# Fitting a nanobody to an IrrE N-terminal-like domain

This site poses a mixed chemical problem: hydrophobic side chains on strands lie beside a loop offering backbone hydrogen bonds and a helical region bearing tyrosines. A binder must cover the greasy surfaces without leaving buried polar groups unpaired. The target is an IrrE N-terminal-like domain-containing protein from Lactobacillaceae, and the binder is a nanobody.

Target sequence: MERLLKLAEKEHIEIIWSQELSPTTPPIAAYNLRCIIMNSNWYNPNQFIFQLAHELSHLIYGDPLDLYLYNQTPAQKFKIEAQTNDYAIQIILHLYNESPYNRINIVSFMQEYAIPTHLESRVRFLINTL

Starting nanobody: DVQLVESGGGLVQPGGSLRLSCAASGFTLGNYMNGWFRQAPGKEREFIGAILPRSNIAFYAVSVKGRFTISRDNSKNTLYLQMNSLRPEDTAVYYCAAELLYDGRSYGGVGYWGQGTLVTVSS

All structures and binding changes here are computed from modelled interfaces, not measured. Numbering is sequential along each chain, not an antibody scheme. Each design is made from the reference, the best binder so far, and compared with it.

## CDR2 and CDR3 across the site

Problem: Does A50→G + L101→Q leave affinity intact?

Solution: No, predicted affinity drops sharply. In the starting binder, CDR2's A50 grazes target L33, while CDR3's L101 rests on target I28 and hydrogen-bonds through its backbone to target N71. Both swaps reduce hydrophobic surface, a possible cause, but the variant has no reliable pose to inspect.

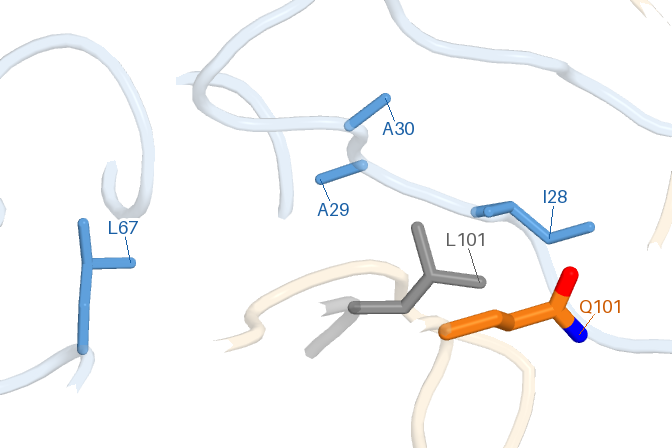
L101→Q near target I28, A29, A30 and L67, with the old side chain gray, the new one orange and target residues blue. Dashes in these pictures mark polar contacts in a single prediction; the discussion ignores those that don't recur across predictions.

Problem: What is the verdict on Y102→R + V110→Y?

Solution: Beneficial, the model predicts, and this design becomes the reference. Binder Y102 lay against target H58, L67 and Y70; in a shifted pose, R102 hydrogen-bonds to target N71. Position 110, also in CDR3, trades target Y68 for L67. New salt bridges, from binder D103 to target K77 and binder R105 to target E55, may repay the lost aromatic packing.

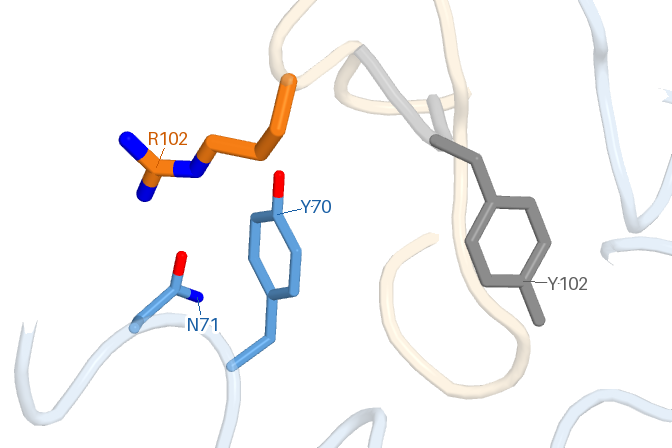
Y102→R beside target Y70 and N71, with the old binder laid onto the new pose.

Problem: Suppose you might order F59→L + G104→Y. Does it bind better or worse than the reference?

Solution: Far worse, by prediction. In CDR2, L59 keeps phenylalanine's target partners, I16, S18 and I37. In CDR3, position 104 exchanges a backbone hydrogen bond with target A29 for packing against target P26, and binder R105 loses target E55 and H58. The loop may need glycine's flexibility, though either swap could be responsible.

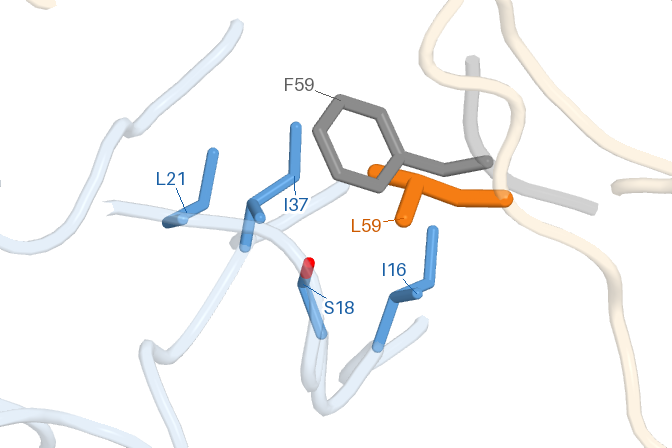
F59→L among target I16, S18, L21 and I37.

Problem: How is binding affected by Y110→V?

Solution: Hardly at all in the model, so the reference keeps Y110. Valine gives up tyrosine's contact with target L67 and finds no steady replacement, while binder R105 loses target H58. This suggests that Y102→R supplied most of the earlier gain.

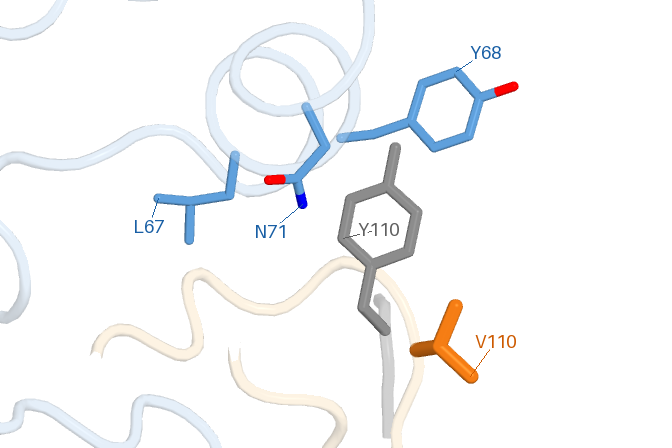
Y110→V near target L67, Y68 and N71.

## The target loop around N32

Problem: Is binding preserved, improved or reduced following G111→A?

Solution: Predicted binding improves, and A111 joins the reference. Glycine at this CDR3 position only brushes target N32, whereas alanine's methyl group settles against it, plausibly filling a small gap. Binder E99 and E44 gain hydrogen bonds to target N32 and H12, respectively, although binder R45 loses its bond to the N32 backbone.

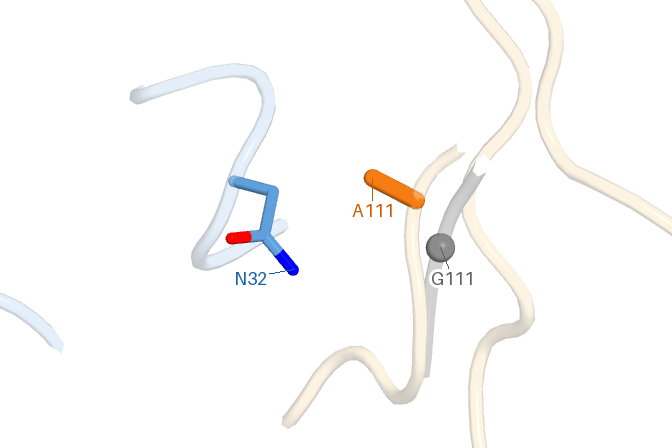
G111→A beside target N32.

Problem: Does E99→F + L101→M bind more tightly than the reference?

Solution: No, it is predicted to bind much less tightly. Binder E99 hydrogen-bonds to the backbone of target Y31, N32 and L33, which phenylalanine's side chain cannot do. Binder L101 makes only glancing contacts in this reference. Losing the carboxylate is a likely cause, but paired swaps and an uncertain pose leave that unproven.

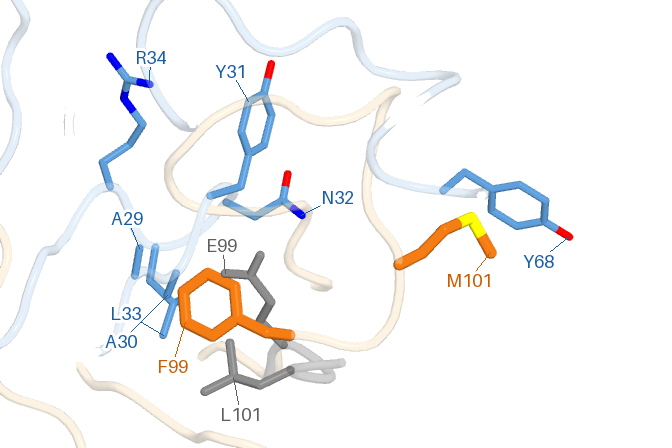
E99→F + L101→M laid onto the earlier pose, near target A29 through R34 and Y68.

## The helical region and neighboring strands

Problem: Does R102→Y + S106→G leave affinity intact?

Solution: Predicted affinity actually increases, and both swaps enter the reference. The pose shifts: where R102 leaned on target N71, Y102 nestles among target A29, H58, L67 and Y70, its backbone bonding to Y70. Binder L100 regains target L67. Position 106 scarcely meets the target before or after. Since arginine looked preferable earlier, tyrosine's value may depend on its surroundings, or G106 may supply the gain by letting CDR3 bend.

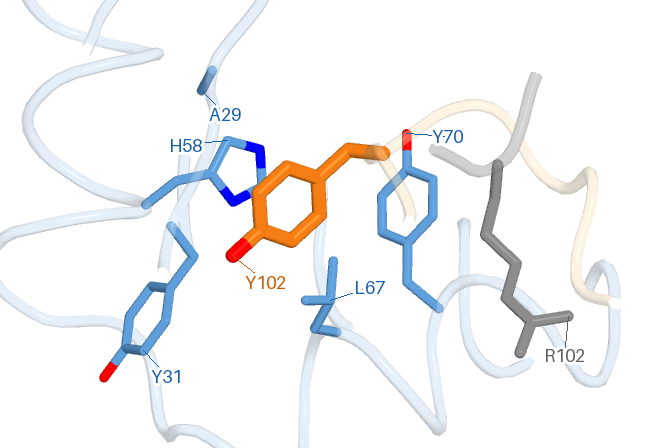
R102→Y among target A29, Y31, H58, L67 and Y70, with the old binder laid onto the new pose.

Problem: What is the verdict on L100→P?

Solution: Detrimental to predicted binding. Leucine touches target L67 and N71, while proline keeps only L67. Binder Y102 also loses target A29, and binder R105 its backbone bond to N71. Proline's rigid ring probably distorts CDR3.

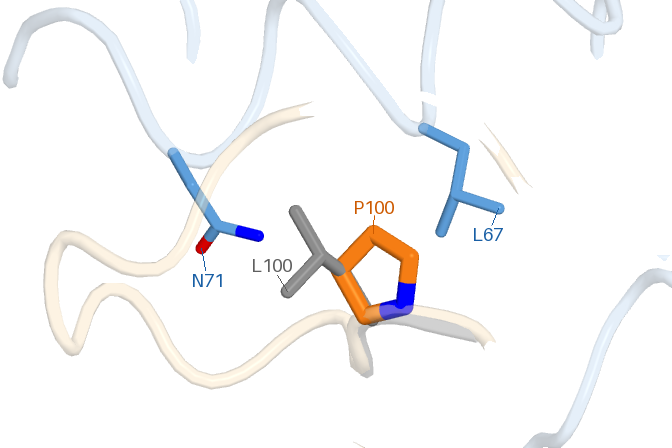
L100→P beside target L67 and N71.

Problem: You are considering ordering F59→Y + E99→L. Does it bind better or worse than the reference?

Solution: Worse; computed binding falls steeply. No dependable pose emerges, so only the old contacts offer clues. Tyrosine adds a hydroxyl near hydrophobic target I16 and I37, and leucine cannot reproduce glutamate's bonds to the target loop. Either could be costly.

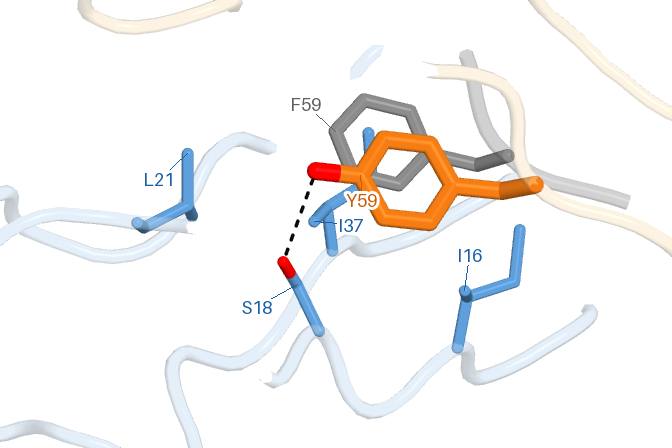
F59→Y among target I16, S18, L21 and I37.

Problem: How is binding affected by Y102→E?

Solution: Negatively, the model predicts. Glutamate rests on target N71, abandoning tyrosine's place among target A29, H58, L67 and Y70. The pose shifts, and binder L100 loses L67. A smaller, charged side chain seems a poor substitute for a ring on this largely hydrophobic patch.

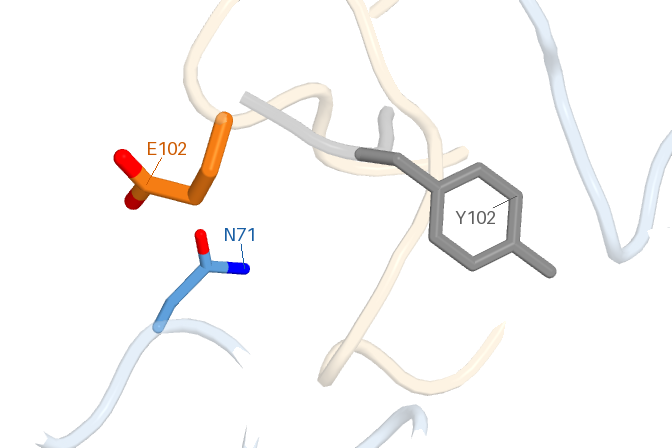
Y102→E beside target N71, with the old binder laid onto the new pose.

Problem: Is binding preserved, improved or reduced following A58→G + G106→T?

Solution: Greatly reduced, by prediction. Before and after, binder position 58 in CDR2 merely skims target E20, and position 106 skims target N71. The contacts do not explain the loss; altered backbone preferences might.

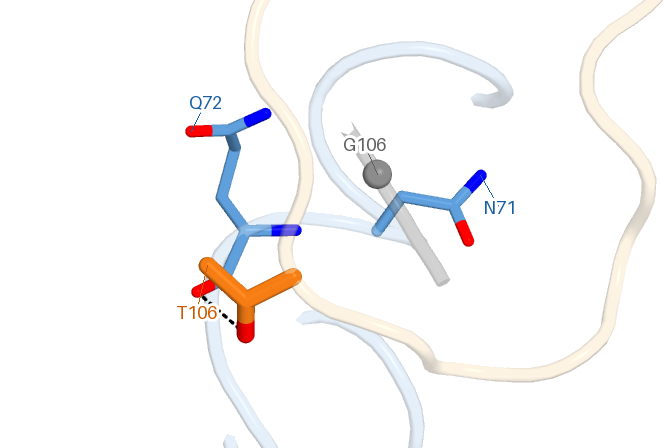
G106→T near target N71 and Q72.

Problem: Does L52→I + Y102→G bind more tightly than the reference?

Solution: No, much less tightly in the model. In CDR2, I52 retains leucine's contact with target I28. G102 only grazes target Y70 and N71, and the pose shifts. Removing the ring's broad contact is the likelier cause, though I52 may contribute.

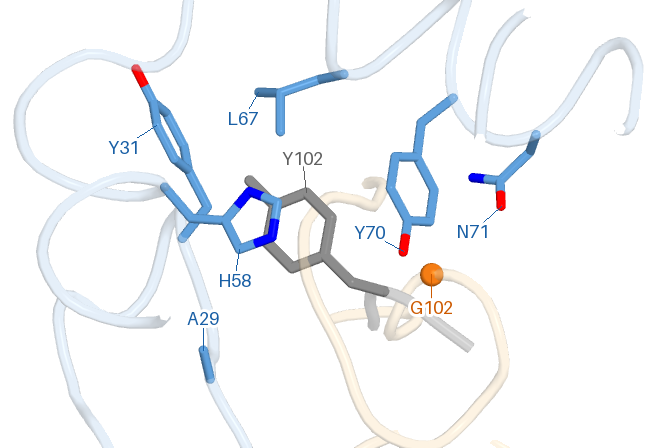
Y102→G among target A29, Y31, H58, L67, Y70 and N71.

## The strand face and its borders

Problem: Does L101→F leave affinity intact?

Solution: No, predicted affinity drops sharply. Phenylalanine keeps target I28 and adds A30, but the backbone bonds from binder positions 101, 104 and 105 to target N71 disappear, and binder L52 loses I28. The bulkier ring apparently gains its packing by displacing its neighbors.

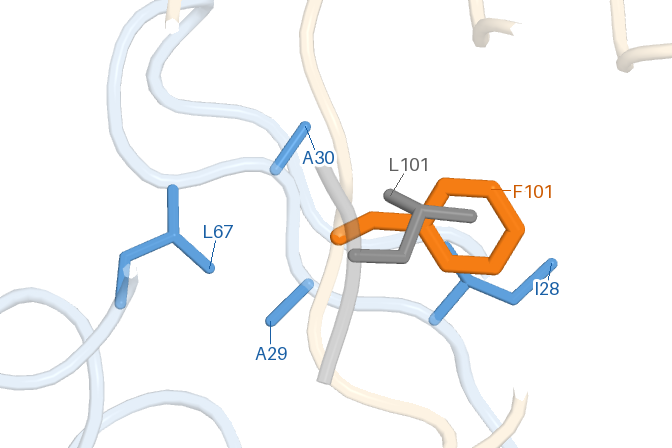
L101→F near target I28, A29, A30 and L67.

Problem: What is the verdict on F59→W + L101→M?

Solution: Strongly detrimental to modelled binding. Tryptophan may crowd phenylalanine's seat on target I16, S18 and I37, or flexible methionine may fit target I28 less well than leucine. The variant cannot be placed reliably, so both remain guesses.

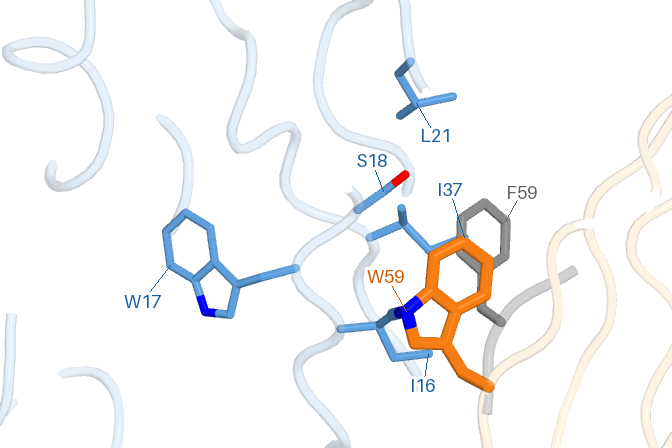
F59→W among target I16, W17, S18, L21 and I37.

Problem: Before ordering Y102→L + R105→L, should you expect better or worse binding than the reference?

Solution: Worse; predicted binding drops. The pose shifts, and L102 leaves tyrosine's patch for target N71. L105 lies against target Y70 but lacks R105's backbone bond to N71. Hydrophobic character alone seems insufficient to hold this stretch of CDR3 in place.

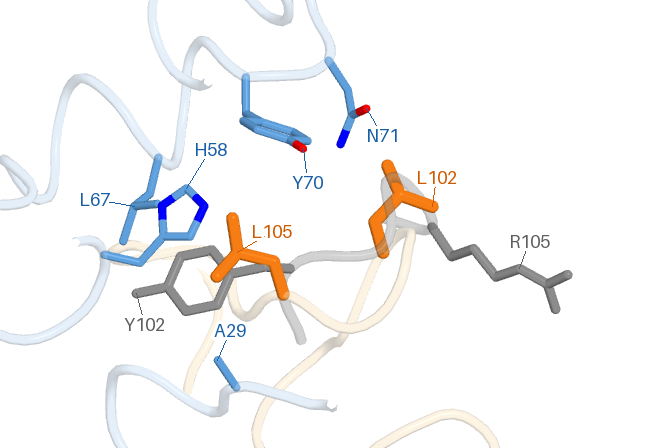
Y102→L + R105→L near target A29, H58, L67, Y70 and N71, with the old binder laid onto the new pose.

Problem: How is binding affected by A50→I + A58→H?

Solution: Very negatively, by prediction. Where A50 brushed target L33, I50 reaches target I16, C35 and I37, while binder position 58 still hardly meets target E20. The pose shifts, separating binder R45, F47 and L100 from target N32, L33 and L67, respectively. Isoleucine may act as a wedge, although its effect is not isolated.

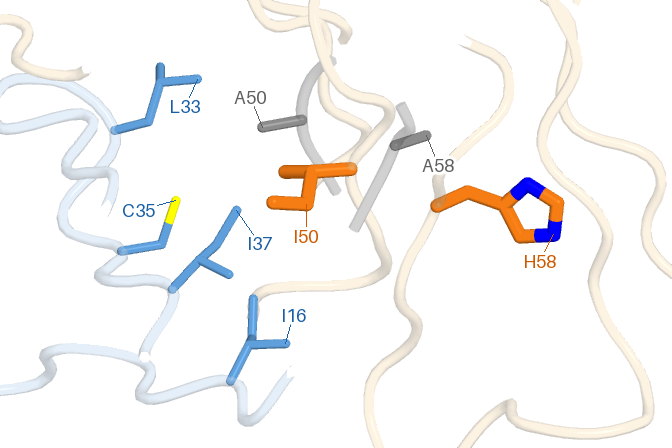
A50→I + A58→H, with target I16, L33, C35 and I37.

## What the target wants

The best design carries S106→G + V110→Y + G111→A relative to the start, with tyrosine restored at 102. It is predicted to bind far better than the start, and its interface is modelled with confidence.

Final nanobody: DVQLVESGGGLVQPGGSLRLSCAASGFTLGNYMNGWFRQAPGKEREFIGAILPRSNIAFYAVSVKGRFTISRDNSKNTLYLQMNSLRPEDTAVYYCAAELLYDGRGYGGYAYWGQGTLVTVSS

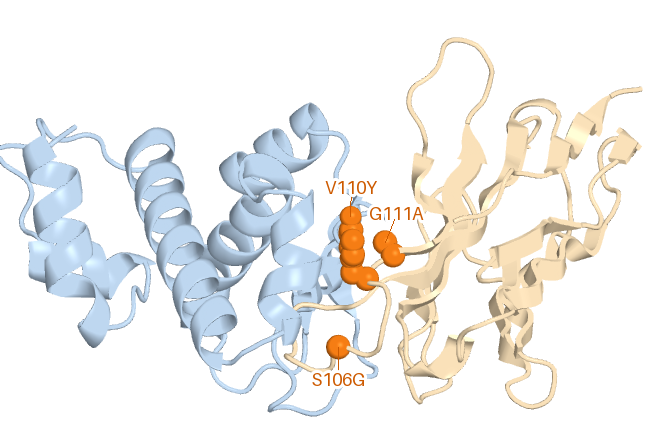
The final complex, with the target pale blue, the binder pale orange and side chains that differ from the start as orange spheres.

The predictions favor a CDR3 that combines fitted packing with backbone hydrogen bonds. Single swaps support leucine at 100 against target L67 and N71, leucine at 101 against target I28, and alanine at 111 near target N32. In the final loop, tyrosine is favored at 102, although arginine serves in another pose. Position 110 accepts tyrosine or valine in the one setting where they are directly compared.

Paired swaps suggest, less firmly, keeping binder E99 to bond with the target loop, F59 to cover target I16 and I37, alanines at 50 and 58, and glycines at 104 and 106. The predictions disfavor proline at 100, phenylalanine at 101 and glutamate at 102, and they warn against added bulk that wins a local contact at the expense of the surrounding hydrogen bonds.